Designing an antibody Fv against a DUF2218 protein

The target is a DUF2218 domain-containing protein from Alphaproteobacteria: MQEATTRFATENGQKYLTQLCKHFAHKIDVEQGDGRAELRFSCGTGYLQAGPDGLHIRVRSPDGANLAETKSVVEDHLLRFAFREEPRPLHWQAAG

The starting Fv, numbered sequentially along each chain, is: VH: QVQLVQSGAEVKKPGSSVKVSCKASGGTSTSLAISWVRQAPGQGLEYLGYIDASIGEINYNEKFKGRVTITADKSTSTAYMELSSLRSEDTAVYYCARINTSYLEGPYTMDVWGQGTMVTVSS VL: DVVMTQSPLSLPVTLGQPASISCRSSQSLEDEDEPIFLNWFQQRPGQSPRRLIYKVSDRASGVPDRFSGSGSGTDFTLKISRVEAEDVGVYYCMQMSFEPYTFGQGTKLEIK

Predicted structure:
Amino acid sequence: MQEATTRFATENGQKYLTQLCKHFAHKIDVEQGDGRAELRFSCGTGYLQAGPDGLHIRVRSPDGANLAETKSVVEDHLLRFAFREEPRPLHWQAAG
Amino acid sequence: QVQLVQSGAEVKKPGSSVKVSCKASGGTSTSLAISWVRQAPGQGLEYLGYIDASIGEINYNEKFKGRVTITADKSTSTAYMELSSLRSEDTAVYYCARINTSYLEGPYTMDVWGQGTMVTVSS
Amino acid sequence: DVVMTQSPLSLPVTLGQPASISCRSSQSLEDEDEPIFLNWFQQRPGQSPRRLIYKVSDRASGVPDRFSGSGSGTDFTLKISRVEAEDVGVYYCMQMSFEPYTFGQGTKLEIK
């Protein structure tokens, strides 16, 4: 299993977490509660945590190709919902 | 550069089915999000539905739900559209088009189109 | 379904003159949470459609800057500042903001 993490700096972390969960709720397995969420895609799982400094994201996948796909799905939807902030690409860090 | 290559023209009888393939090649993306659009002779464009194989999402235009089946095989980068219970009014050119899902590269547009597949339904 | 209505449906233009195509949606495409996904496509005779404009006003790569898009709410416009012979074809607006995605009827641009 491979992992990567990033943080989207925003005052709206909880808002975007909720939007991501709402968007995916009828498409994939989604668990949400207390400022946290898990999004279970076929390519991997996204773990979201809203905090005072933004939205913290961890993705986990069985290999590098699936990890890249999972990063892209989560990032592209997050940036789409955050369009009014004119967001830039996220900086991902590999775990380990 | 991504290219979409579709299967060849088909002549079908009313009541039968047709399955059109759309193979994506080139590019560096592992995602596969393909939409289907048709154009009857001399007419405008009509949306049929899409599949996003990355997230397992399939969406159909309700007008065609029940007759259209859209599938994908990520291992071969190929999407398929099958239309059943064919009628003469289904005579059209059928296009596949990639839906770009990348926010930074121009999200939610049909950025690459296949060459089209003519399907003729006649008795 | 969101109905997209184009006008005019036929647009004869003198070479070198401007052209303007209108596209109106049956409901506002505005959404507080997402951009407006209004697209313009060009279909030259005998060819597949190709992308011109996405997100109302963003020009696709390789599209000349004489093409521009604008609009908001229910009213959208594609403009060609100076029509060239290669611009002959049918132009479609398409909304991808609300499912099912829908096209306008098309506008046939011809050189008179």
């Amino acid at each position: 299993m491979q992992e990567a993490t990033t943080r989207f700096a925003t005052e709206n972390g909880q808002k975007y977490l909720t939007q991501l969960c709402k968007h995916f709720a009828h498409k994939i397995d989604v668990e949400q509660g207390d400022g946290r969420a898990e999004l279970r895609f076929s390519c991997g799982t996204g773990y979201l945590q809203a905090g005072p400094d933004g939205l913290h994201i961890r993705v986990r996948s069985p290999d590098g190709a699936n990890l890249a796909e999972t990063k892209s799905v989560v990032e592209d939807h997050l940036l789409r919902f955050a369009f009014r902030e004119e967001p830039r690409p996220l900086h991902w860090q590999a775990a380990g | 550069q991504v290219q979409l290559v579709q299967s060849g023209a088909e002549v079908k009888k009313p009541g039968s089915s047709v399955k059109v393939s759309c193979k994506a090649s080139g590019g560096t993306s592992t995602s596969l999000a393909i939409s289907w659009v048709r154009q009857a002779p001399g007419q405008g464009l009509e949306y049929l539905g899409y599949i996003d194989a990355s997230i397992g999402e399939i969406n159909y235009n309700e007008k065609f739900k029940g007759r259209v089946t859209i599938t994908a095989d990520k291992s071969t980068s190929t999407a398929y559209m099958e239309l059943s219970s064919l009628r003469s009014e289904d005579t059209a050119v059928y296009y596949c088009a990639r839906i770009n899902t990348s926010y930074l590269e121009g999200p939610y547009t049909m950025d690459v189109w296949g060459q089209g597949t003519m399907v003729t339904v006649s008795s | 379904d969101v109905v997209m209505t184009q006008s005019p449906l036929s647009l004869p233009v003198t070479l070198g003159q401007p052209a303007s195509i209108s596209c109106r949606s049956s409901q506002s495409l505005e959404d507080e949470d997402e951009p407006i996904f209004l697209n313009w496509f060009q279909q030259r005779p005998g060819q597949s459609p190709r992308r011109l404009i996405y997100k109302v006003s963003d020009r696709a790569s390789g599209v000349p800057d004489r093409f521009s898009g604008s609009g908001s709410g229910t009213d959208f416009t594609l403009k060609i500042s100076r029509v060239e012979a290669e611009d002959v074809g049918v132009y479609y607006c398409m909304q991808m903001s609300f499912e099912p995605y829908t096209f306008g009827q098309g506008t046939k641009l011809e050189i008179k």

Every structure and binding outcome here is computed rather than measured.

1. Problem: Are heavy-chain T30R and light-chain D33Y tolerated without loss of predicted affinity? Solution: Yes, it even improves, and this design becomes the reference, the base for further mutations. In CDR-L1, aspartate reaches only target Q19, while the larger tyrosine also lies against K15 and F81. The CDR-H1 arginine, like the threonine, only grazes the target. Neither mutation can be credited alone.

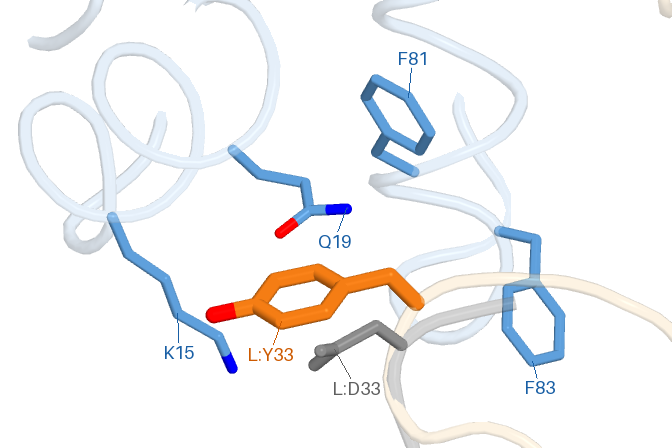
Light-chain D33Y, with the old side chain gray, the new one orange, and target K15, Q19, F81 and F83 blue. In every panel, a dashed line is a polar contact in that particular model; the text follows the consensus of the predictions, so the two can differ.

2. Problem: How does predicted affinity change with heavy-chain S31Y and Y103E? Solution: It falls sharply, and neither new residue can be placed reliably. The serine hardly meets the target, but the CDR-H3 tyrosine rests against target D76, L79, R80 and F83. Trading that ring for a charge is the likelier cause.

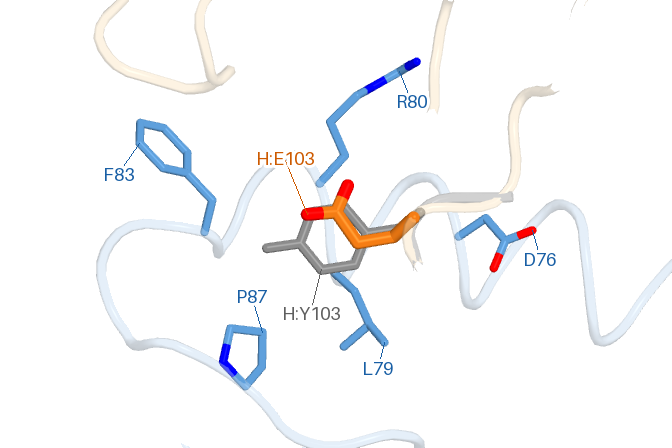
Heavy-chain Y103E beside target D76, L79, R80, F83 and P87.

3. Problem: Do heavy-chain E57D and T101S weaken or strengthen the modelled grip? Solution: They weaken it. The shorter acid keeps the salt bridge to target K27, and serine, like threonine, skims target D76. The cost may be indirect: heavy-chain Y103 leaves target F83, and heavy-chain Y108 loses its hydrogen bond to target R80.

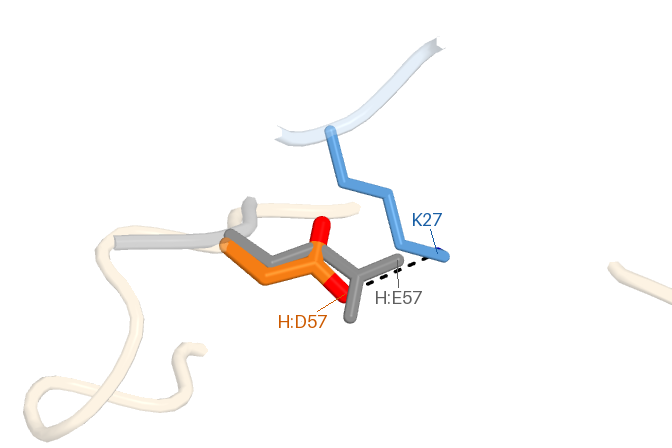
Heavy-chain E57D beside target K27.

4. Problem: Would heavy-chain L104Y and light-chain Y33D help or hurt the predicted interaction? Solution: Neither, really, so the reference stays. The new tyrosine keeps leucine's contact with target P89, adds L79 and hydrogen-bonds to E75. The aspartate gives up target K15 and F81 but hydrogen-bonds to Q19. Gains and losses may cancel, or both may be small.

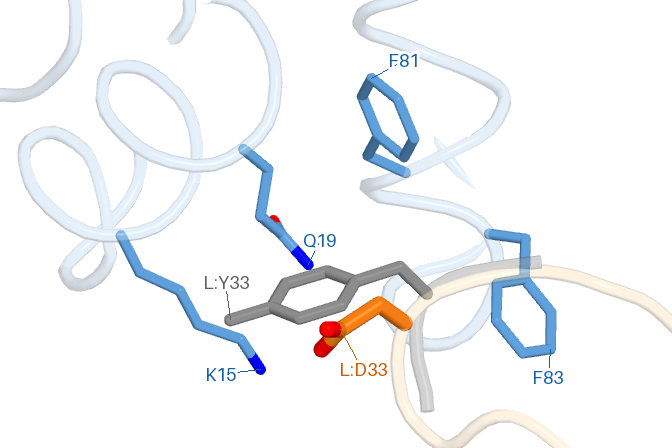
Light-chain Y33D beside target K15, Q19, F81 and F83.

5. Problem: After heavy-chain R30K and T101Y, is the binder predicted to attach better? Solution: No, less well. Lysine stays peripheral, like the arginine. The tyrosine reaches target H77 where threonine only brushed D76, but heavy-chain Y103 loses its packing and backbone hydrogen bond with target D76. The added bulk may displace CDR-H3.

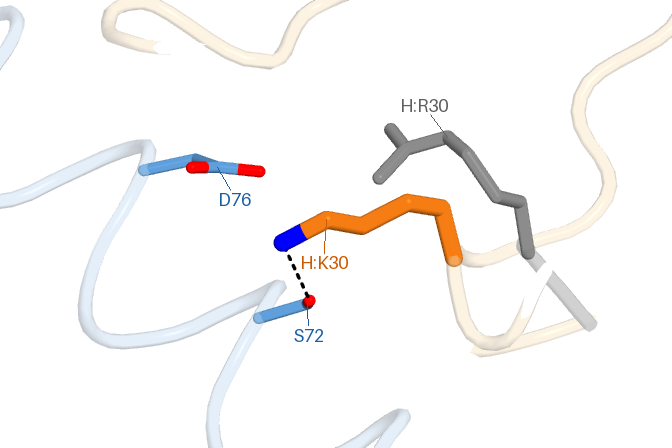
Heavy-chain R30K beside target S72 and D76.

6. Problem: Are light-chain D31N and Y33D tolerated without loss of predicted affinity? Solution: Yes, it is about unchanged, and the reference stands. Light-chain position 31 loses a backbone hydrogen bond to target R84, while position 33 again trades target K15 and F81 for a hydrogen bond to Q19. The tyrosine's packing appears replaceable here.

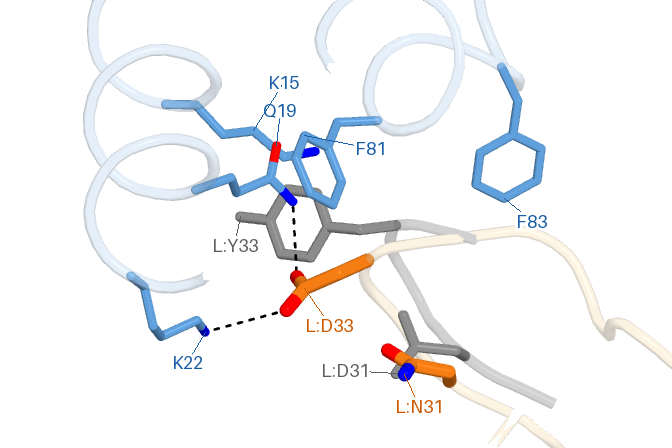
Light-chain Y33D and D31N beside target K15, Q19, K22, F81 and F83.

7. Problem: What happens to predicted affinity with heavy-chain L104E and light-chain E34R? Solution: It falls steeply. Leucine's contact with target P89 disappears, as does the light-chain glutamate's salt bridge to target R80, though the arginine still meets target F81. A charge at a hydrophobic spot and a positive residue facing another are both plausible penalties.

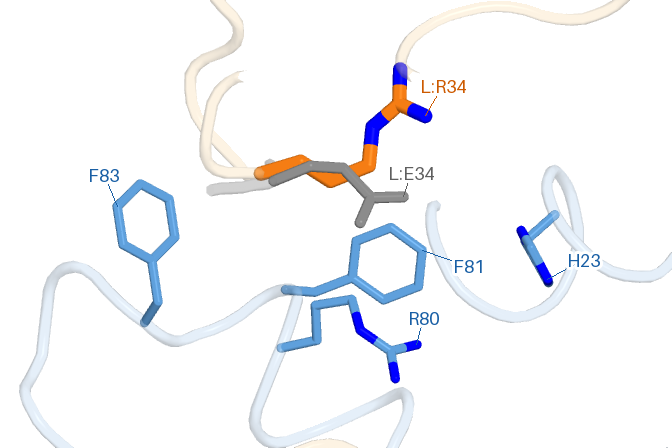
Light-chain E34R beside target H23, R80, F81 and F83.

8. Problem: Do heavy-chain A33V and E57D weaken or strengthen the modelled grip? Solution: They strengthen it, and both enter the reference. Neither alanine nor valine steadily touches the target, and aspartate keeps the bridge to target K27. Heavy-chain S54 and I55 now pair backbone to backbone with target S42, and heavy-chain Y50 hydrogen-bonds to target K27. Since E57D also appears in design 3, its partner seems to matter, with valine perhaps helping to seat CDR-H2.

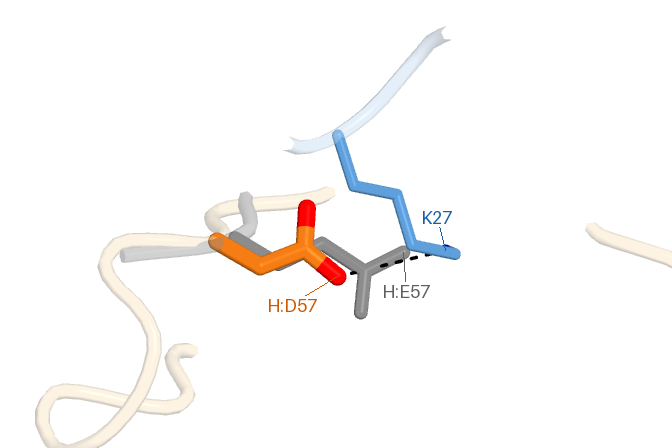
Heavy-chain E57D next to target K27.

9. Problem: Would heavy-chain S54N and Y108F help or hurt the predicted interaction? Solution: They hurt it. Asparagine loses serine's hydrogen bond to target E69 and its backbone pairing with S42 and C43, though a bond to S42 remains. Phenylalanine, lacking the hydroxyl, drops the hydrogen bonds to target H77 and R80. Either loss could contribute.

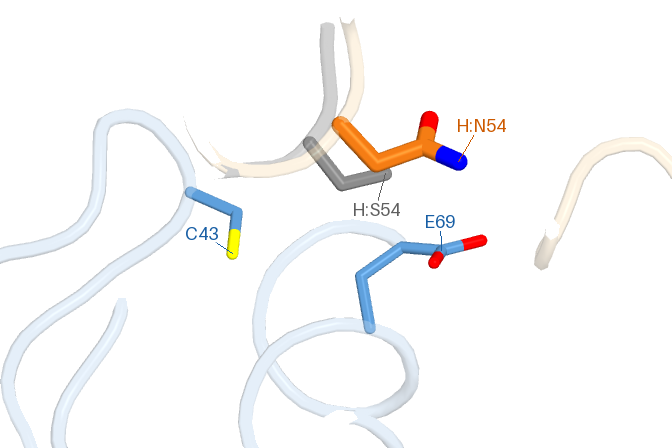
Heavy-chain S54N beside target C43 and E69.

10. Problem: After heavy-chain Y50E and light-chain P35F, is the binder predicted to attach better? Solution: No, far less well. Glutamate loses tyrosine's hydrogen bond to target K27 and forms no salt bridge in return. Phenylalanine keeps proline's contact with target F83 and adds R80, but its neighbours lose bonds to target R84 and K15, suggesting that proline shapes CDR-L1.

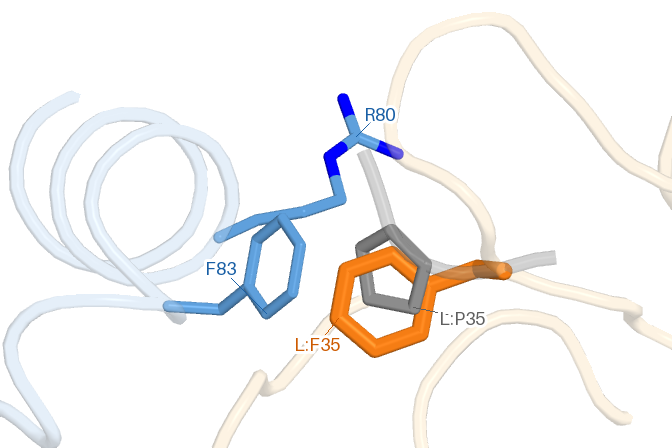
Light-chain P35F beside target R80 and F83.

11. Problem: Are heavy-chain P107G and light-chain F98H tolerated without loss of predicted affinity? Solution: Yes, it improves greatly, and both join the reference. Neither old residue has a steady target contact, and of the new ones only glycine brushes target R80. Heavy-chain I55 gains contact with target F24, while heavy-chain Y108 releases target R80. Glycine may relax CDR-H3, but the contacts do not explain so large a gain.

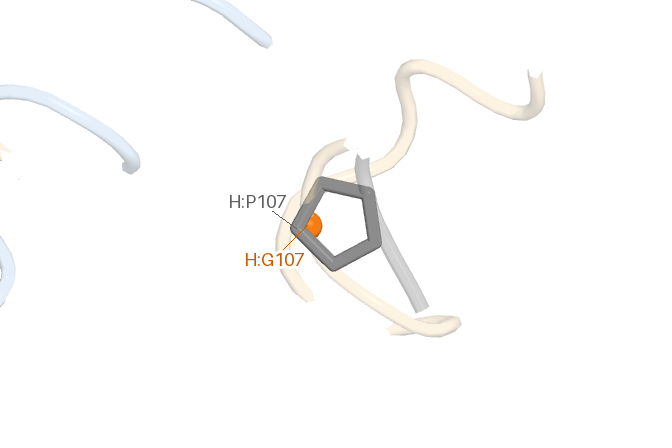
A close view of heavy-chain P107G.

12. Problem: How does predicted affinity respond to heavy-chain S54R and D57E? Solution: It falls. Arginine gains a salt bridge to target D76 and a hydrogen bond to S72, but gives up serine's backbone pairing with target S42 and C43. Glutamate still bridges to target K27, while heavy-chain I55 leaves target F24. Close seating of CDR-H2 seems worth more than the new bonds.

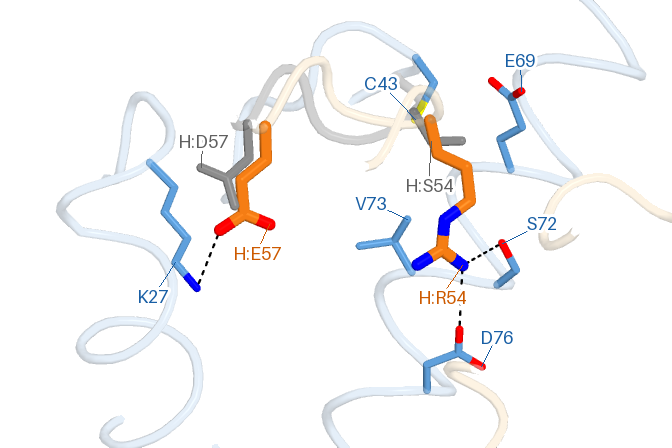
Heavy-chain S54R and D57E beside target K27, C43, E69, S72, V73 and D76.

13. Problem: Do heavy-chain D52N and light-chain D31N weaken or strengthen the modelled grip? Solution: They weaken it. Heavy-chain position 52 has no stable target contact before or after, yet nearby heavy-chain S54 loses its backbone pairing with target S42. The light-chain mutation drops a bond to target R84, as was tolerated in design 6, so heavy-chain D52 may be supporting its own loop.

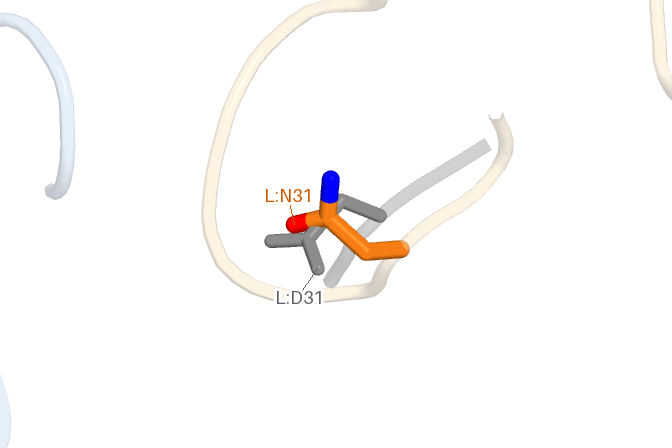
A close view of light-chain D31N.

14. Problem: Would heavy-chain S29I and light-chain P35G help or hurt the predicted interaction? Solution: They hurt it badly. Isoleucine loses serine's faint contacts with target A68, E69 and S72, and glycine scarcely reaches target F83, where proline rested. Heavy-chain S54 also unpairs from target S42. A floppier CDR-L1 could be part of the cost.

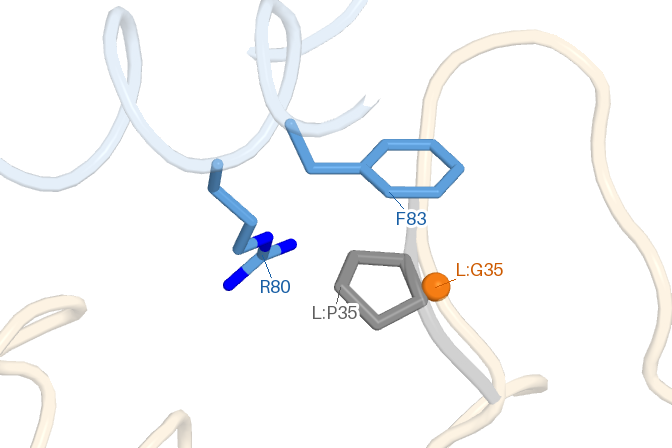
Light-chain P35G beside target R80 and F83.

15. Problem: After heavy-chain G107Y and light-chain Y33D, is the binder predicted to attach better? Solution: No, less well. Tyrosine leans on target R80, which glycine only brushed, and aspartate bridges to target K15 but leaves F81. Backbone bonds to target S42 and R84 are lost elsewhere, perhaps because the bulkier CDR-H3 shifts the fit.

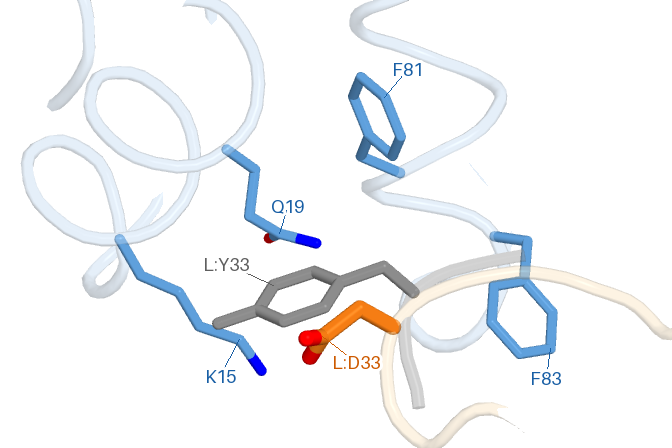
Light-chain Y33D next to target K15, Q19, F81 and F83.

16. Problem: Are heavy-chain S54F and Y103W tolerated without loss of predicted affinity? Solution: No, it drops. Tryptophan covers much the same patch as tyrosine, exchanging target P87 for D76. Phenylalanine loses serine's bonds to target S42 and E69, and heavy-chain I55 comes off target F24, so crowding in CDR-H2 is the likelier cause.

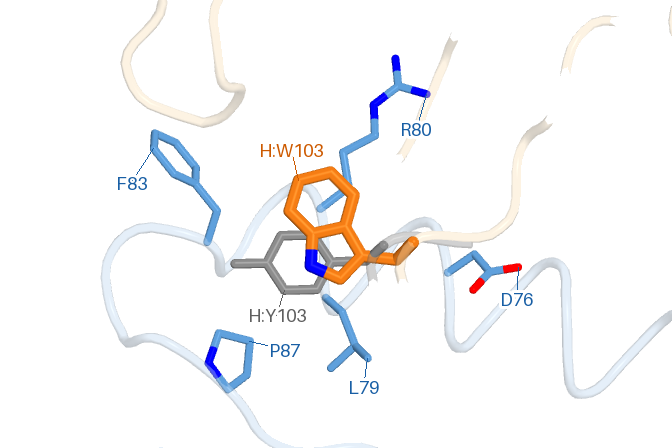
Heavy-chain Y103W beside target D76, L79, R80, F83 and P87.

17. Problem: How does predicted affinity change with heavy-chain A53Y and G107Q? Solution: It falls. Tyrosine, like alanine, only grazes target S42. Glutamine goes beyond glycine, bonding to the backbone of target D76 and resting on R80. Yet heavy-chain S54 again loses its pairing with target S42, which may outweigh those additions.

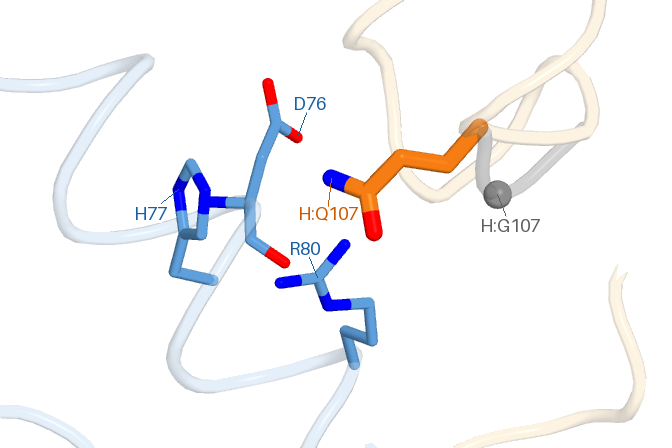
Heavy-chain G107Q beside target D76, H77 and R80.

Design 11 is the best overall, with a confidently modelled interface and far better predicted binding than the start. It carries heavy-chain T30R, A33V, E57D and P107G, plus light-chain D33Y and F98H.

Its sequence is: VH: QVQLVQSGAEVKKPGSSVKVSCKASGGTSRSLVISWVRQAPGQGLEYLGYIDASIGDINYNEKFKGRVTITADKSTSTAYMELSSLRSEDTAVYYCARINTSYLEGGYTMDVWGQGTMVTVSS VL: DVVMTQSPLSLPVTLGQPASISCRSSQSLEDEYEPIFLNWFQQRPGQSPRRLIYKVSDRASGVPDRFSGSGSGTDFTLKISRVEAEDVGVYYCMQMSHEPYTFGQGTKLEIK

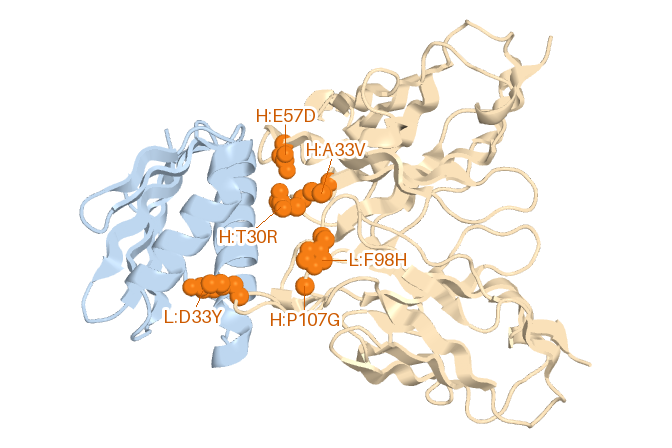
The final complex, with the target pale blue, the binder pale orange and the side chains that differ from the start as orange spheres.

The predictions favor a CDR-H2 that lies backbone to backbone with target S42 and C43. That goes with a small serine at heavy-chain 54 and a hydrophobic heavy-chain I55 against target F24, F41 and V73. Target K27 is met by an acid at heavy-chain 57 and a hydrogen bond from heavy-chain Y50.

Around target L79 to P89, they favor an aromatic residue at heavy-chain 103, an uncharged, bulky one at 104 and glycine at 107. On the light chain, they favor an acid at 34 for target R80 and proline at 35 for target F83, while position 33 seems more forgiving.

Because the mutations come in pairs, these preferences are inferences. The predictions argue against enlarging heavy-chain 54 or 107, putting acids at heavy-chain 103 or 104, reversing the charge of light-chain E34 or replacing light-chain P35. Extra side-chain contacts do not appear to repay the loss of backbone pairing with the target.